# Antibody substitutions against a VapC family toxin

The target is a bacterial VapC family toxin from a type II toxin-antitoxin system.

Target sequence: MIIDTSAIVAIVKGEPDAEALLVTMRDAESLRMPTPNALELSIVLGPGRLDRLMDLLQQLGIRLIDFTHQHLLVAQHAHATYGRGSGSKAKLDFGDCMVYALAKVLDEPLLFKGDDFAHTDITPAR

Starting antibody Fv, numbered sequentially along each chain: VH: QVQLVQSGAEMKKPGSSVKVSCKASGGKFSLSTIDWVRQAPGQGLEWMGGILPIYGKIKYAEKFQGRLTITADRATNTAYMELSSLRFEDTAIYYCARDDILDLDVPVIYYWGQGTLVTVSS VL: DIVMTQSPLSLPVTPGEPASISCRSNQSLLDSAGSHRLNWYLQRPGQSPQVLIYFARNRSPGVPDRFSGSGSGTDFTLKISRVEAEDVGVYYCMQSLQLPYTFGPGTKVDIK

All structures and effects here are computed predictions, and none has been confirmed by experiment.

## The light-chain loops and their heavy-chain neighbours

What happens in round 1, with VL D31->R and VL F55->Y? VL D31 has no steady contact, while VL F55 rests against target D51 and R52.

Predicted binding is essentially unchanged, so the starting design remains the reference. VL R31 forms a salt bridge with target D55 and a hydrogen bond to Q58, and VL Y55 adds a hydrogen bond to D55. Packing lost by VL A33 and R37 may offset these additions.

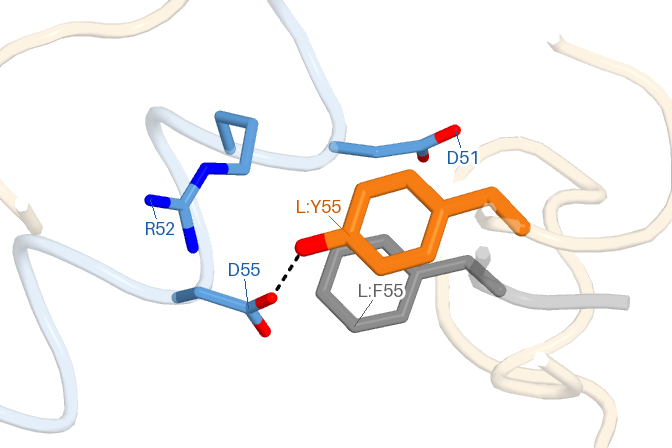
VL F55->Y beside target D51, R52 and D55, with the old side chain gray, the new one orange and target residues blue. Here and below, any dashes link polar atoms that lie close in one sampled model; some don't hold up in repeat predictions, and the text doesn't count them.

How does round 2 fare with VH Y55->F and VL D31->K? The tyrosine lies against target L22, R26 and L60; the aspartate makes no lasting contact.

The pair gives a predicted gain and becomes the reference. VH F55 keeps target R26 and L60, and VL K31 reaches D55 and Q58. A positive charge suits this acidic spot, but arginine made the same contacts without a net gain, so the credit is uncertain.

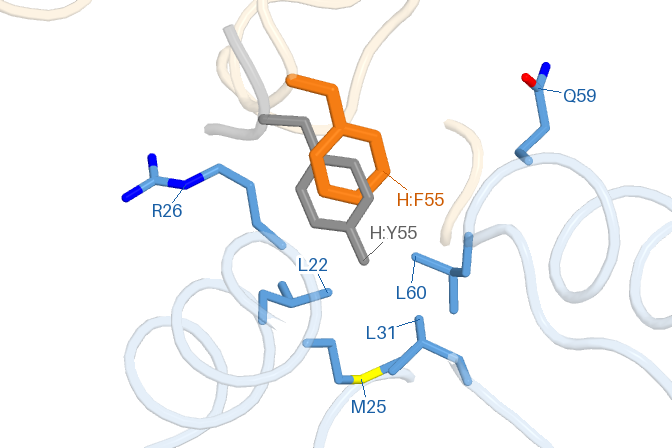
VH Y55->F among target L22, M25, R26, L31, Q59 and L60.

Round 3 tries VH L31->G, where leucine touches target L22, and VL S32->Y, where serine has no steady partner. What follows?

This design is more likely to bind, by the model, and is carried forward. VH G31 gives up its contact, but VL Y32 covers target D51 and M54 and hydrogen-bonds to D55. The ring and hydroxyl plausibly outweigh the lost packing.

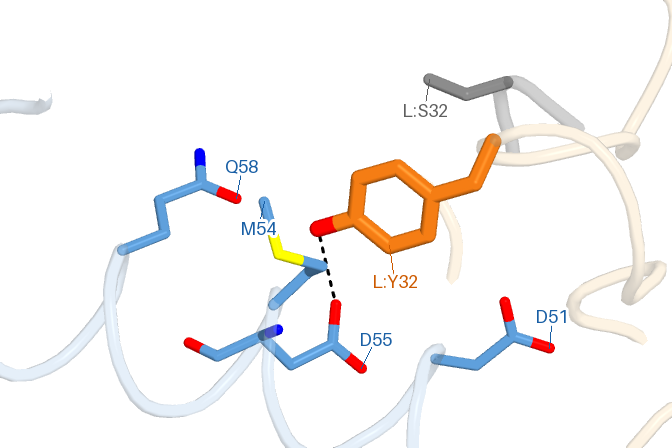
VL S32->Y near target D51, M54, D55 and Q58, with the old binder laid onto the new pose.

What comes of VH F55->D, VH L104->M and VL R37->I in round 4? VH F55 contacts target M25, R26 and L60, VH L104 sits among V12, R49, R52 and L53, and VL R37 pairs with D55.

The predicted loss is large, and the reference stays. The model cannot place the antibody reliably, so new contacts are unknown. Putting a charge on a partly hydrophobic patch and removing a salt bridge are both plausible costs.

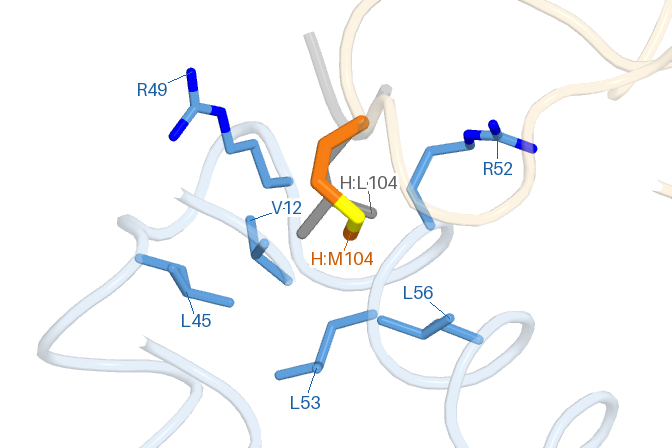
VH L104->M with target V12, L45, R49, R52, L53 and L56.

What is the effect of VL K31->N and VL Y32->N in round 5? The lysine engages target D55 and Q58, and the tyrosine D51, M54 and D55.

The variant is far less likely to bind, by the model, and is dropped. VL N31 only grazes target D51, and VL N32 holds nothing steadily. Short, neutral amides apparently cannot replace the charge and reach of this pair.

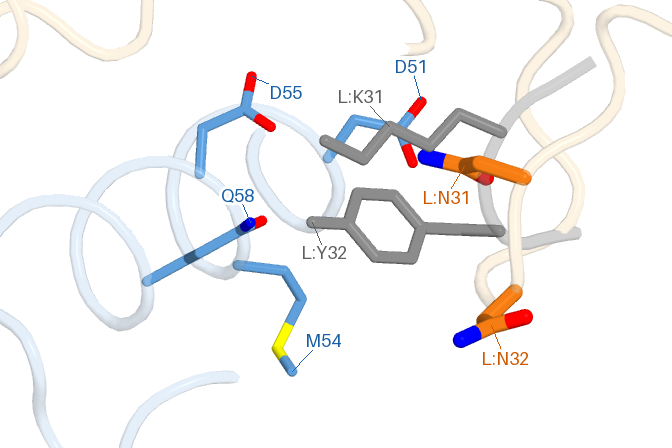
VL K31->N and Y32->N near target D51, M54, D55 and Q58.

## CDR-H3 and CDR-H2

How does CDR-H3 respond to VH L102->V, V106->L and V108->G in round 6? VH L102 touches target I11 and L56, while neither valine has a steady contact.

A predicted gain makes this the new reference. VH V102 retains target I11, the backbone of VH L106 hydrogen-bonds to R52, and VH G108 brushes that same arginine. VH S30 also meets target E19. The loop may settle better around R52, though no single substitution is isolated.

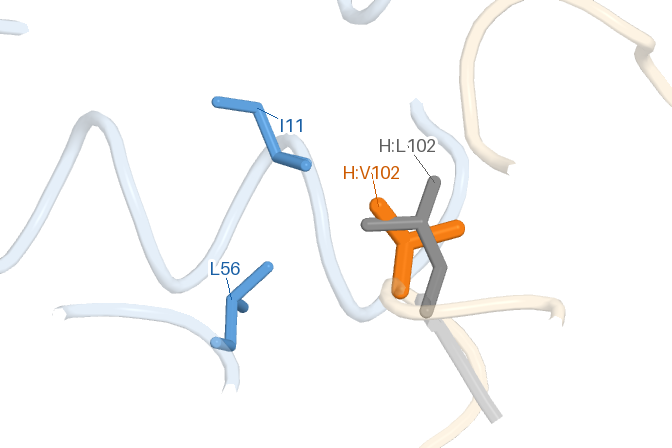
VH L102->V beside target I11 and L56.

Round 7 combines VH F55->I, I101->D and L104->V. These positions cover, respectively, target M25, R26 and L60; L56 and Q59; and V12, R49, R52, L53 and L56. What results?

A large predicted loss leaves the reference in place, and no dependable pose emerges. Two hydrophobic side chains shrink and a third becomes charged, which probably undermines the nonpolar packing.

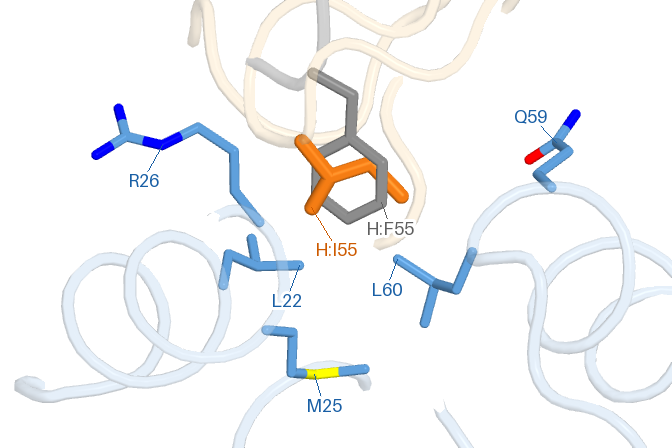
VH F55->I with target L22, M25, R26, Q59 and L60.

What about VH I101->V and L104->F in round 8? The isoleucine rests on target L56 and Q59, and the leucine occupies the pocket between V12, R49, R52, L53 and L56.

This too is a large predicted loss, and it is discarded. VH V101 adds target D55, and VH F104 trades L56 for L45, while VH L106 loses its backbone bond to R52. The altered shapes may displace the loop despite keeping it hydrophobic.

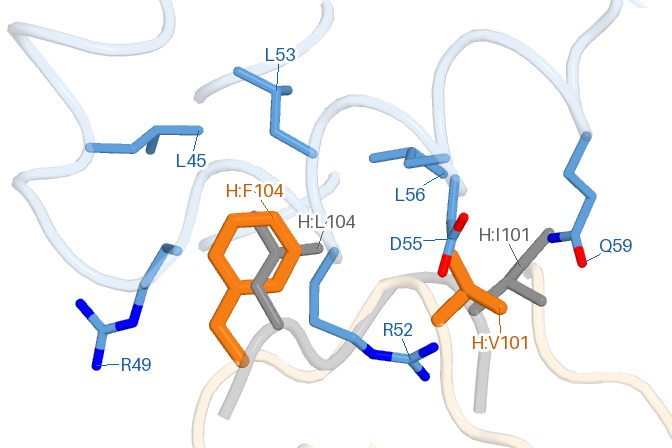
VH L104->F and I101->V among target L45, R49, R52, L53, D55, L56 and Q59.

Where do VH I54->F and D105->R lead in round 9? VH I54 touches target L22, and VH D105 forms a salt bridge with R49.

By the model, binding becomes much less likely, so neither is kept. VH F54 spreads over target E19, L22, V23 and R26, but VH R105 puts a positive charge beside R49, and VH R74 loses its salt bridge to E19. The electrostatic cost probably exceeds any packing benefit.

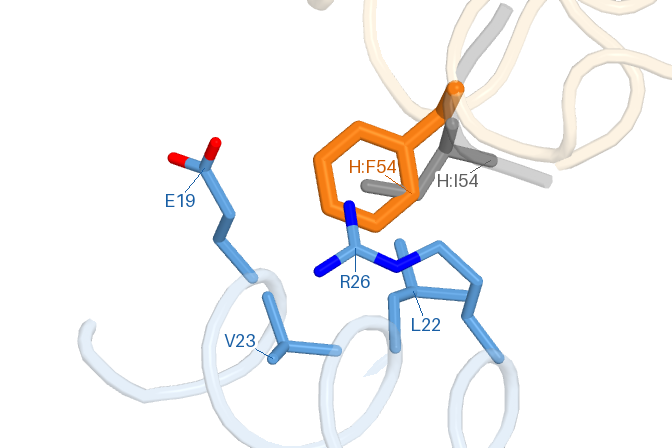
VH I54->F against target E19, L22, V23 and R26.

## CDR-H1 and the loop around target R52

What do VH K28->L, VH S30->Y and VL Y32->I do in round 10? VH K28 has no steady partner, VH S30 touches and hydrogen-bonds to target E19, and VL Y32 now lies on M54.

They bring a predicted gain and form the next reference. VH L28 packs against target A18, E19 and L22, while VH Y30 covers L22, V23 and R26 and hydrogen-bonds to R26. VL I32 makes no steady contact, so covering this helix's hydrophobic face is the likelier explanation.

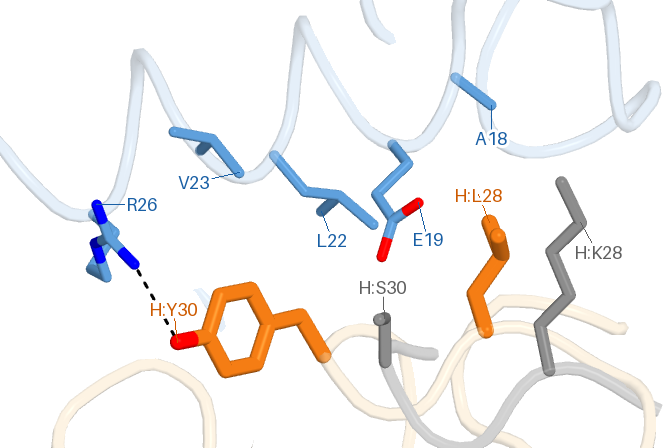
VH S30->Y and K28->L along target A18, E19, L22, V23 and R26.

How does round 11 turn out with VH L104->F, VH G108->P and VL R37->L? VH L104 fills its pocket, VH G108 skims target R52, and VL R37 bridges to D51 and D55.

The model predicts a large loss, and the reference holds. VH F104 keeps the pocket contacts and adds a backbone bond to target R52, but VH P108 and VL L37 have no steady partners. Losing both salt bridges is a likely cost, as is CDR-H1 slipping off target L22.

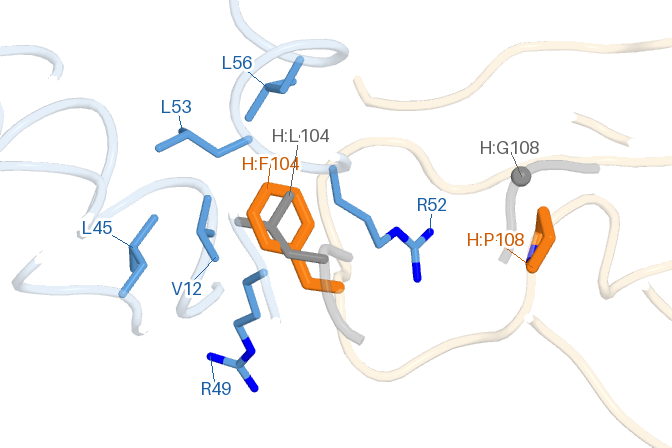
VH L104->F and G108->P near target V12, L45, R49, R52, L53 and L56.

Round 12 introduces VH L28->N, Y30->S and I109->K. The first two residues cover target A18, E19, L22, V23 and R26 between them, and the third has no steady contact. What changes?

The design is less likely to bind, by the model, and is set aside. VH S30 returns to target E19, while VH N28 and K109 hold nothing. This supports the inference that larger hydrophobic side chains suit this helix.

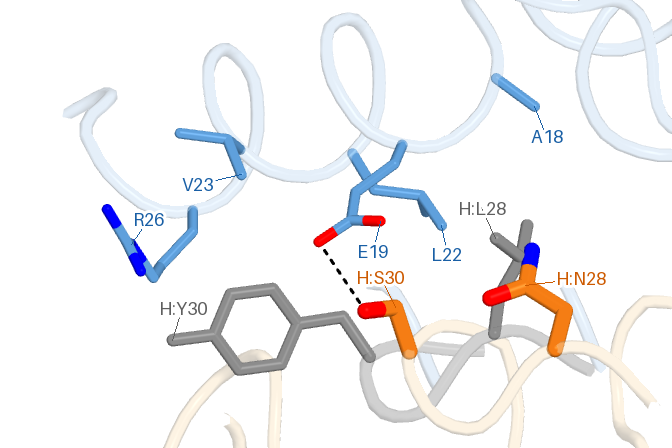
VH Y30->S and L28->N beside target A18, E19, L22, V23 and R26.

What follows from VH P107->M and VL G34->Q in round 13? The proline's backbone hydrogen-bonds to target R52, and the glycine only just reaches D51.

The outcome is a large predicted loss, leaving the reference unchanged. VH M107 keeps the bond and packs against target R52, D55 and L56, while VL Q34 finds no steady partner. However, VH D99 and D100 both lose their links to R52, suggesting that proline helps organize the loop.

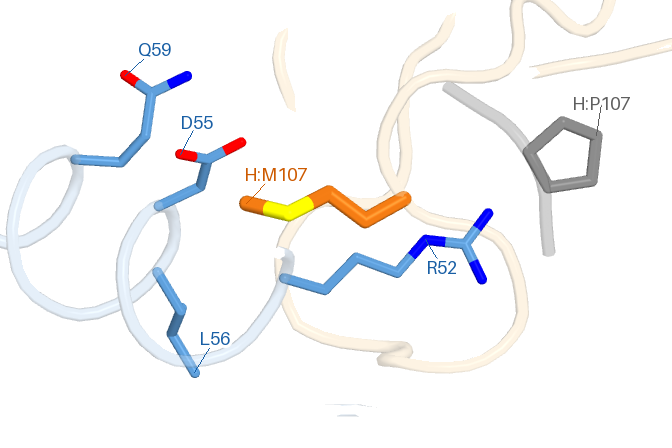
VH P107->M near target R52, D55, L56 and Q59, with the old binder laid onto the new pose.

How do VH L104->I and P107->K fare in round 14? The leucine contacts target V12, R49, R52, L53 and L56, and the proline's backbone bonds to R52.

They produce a large predicted loss and are not retained. VH I104 gains target L45 but loses L53 and L56, VH K107 has no steady contact, and VH L28 leaves its helix. A changed loop shape may shift the whole heavy chain.

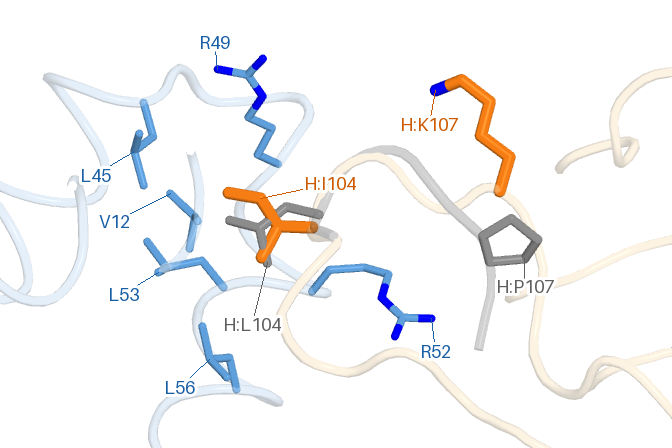
VH L104->I and P107->K with target V12, L45, R49, R52, L53 and L56.

## What this target wants from a binder

The best design comes from round 10 and includes the substitutions of rounds 2, 3 and 6, with VL Y32 replaced by isoleucine. Its modelled interface is confident, and it is predicted to be far more likely to bind than the start.

Final sequences: VH: QVQLVQSGAEMKKPGSSVKVSCKASGGLFYGSTIDWVRQAPGQGLEWMGGILPIFGKIKYAEKFQGRLTITADRATNTAYMELSSLRFEDTAIYYCARDDIVDLDLPGIYYWGQGTLVTVSS VL: DIVMTQSPLSLPVTPGEPASISCRSNQSLLKIAGSHRLNWYLQRPGQSPQVLIYFARNRSPGVPDRFSGSGSGTDFTLKISRVEAEDVGVYYCMQSLQLPYTFGPGTKVDIK

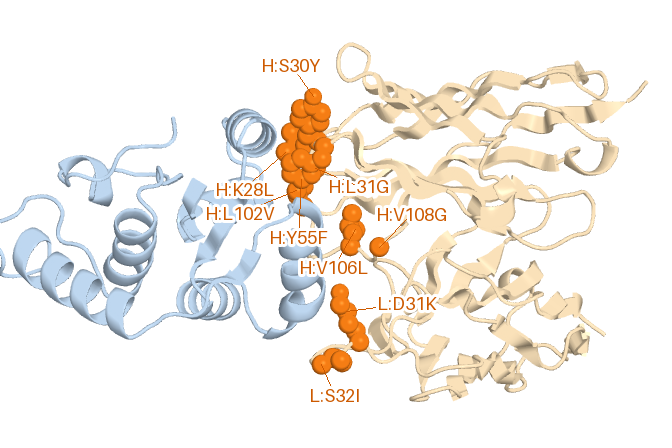
The final complex, with the target pale blue, the binder pale orange and side chains that differ from the start as orange spheres.

The predictions favor hydrophobic side chains at VH 101, 102 and 104 against target I11, V12, L53 and L56. Leucine is the safest choice at VH 104: every replacement accompanies a large predicted loss, though none is tested alone. They also favor hydrophobic or aromatic coverage of target L22, V23, R26 and L60, supplied by VH L28, Y30, I54 and F55.

Around this core, the favored charges are complementary. VH D99 and D105 meet target R52 and R49, VL K31 and R37 serve target D55 and D51, and VH R74 pairs with target E19. The CDR-H3 backbone also holds target R52, probably helped by VH P107.

The predictions argue against charges at the hydrophobic positions, a positive residue beside target R49, stripping the light chain's salt bridges, and adding contacts at the expense of the network around R52.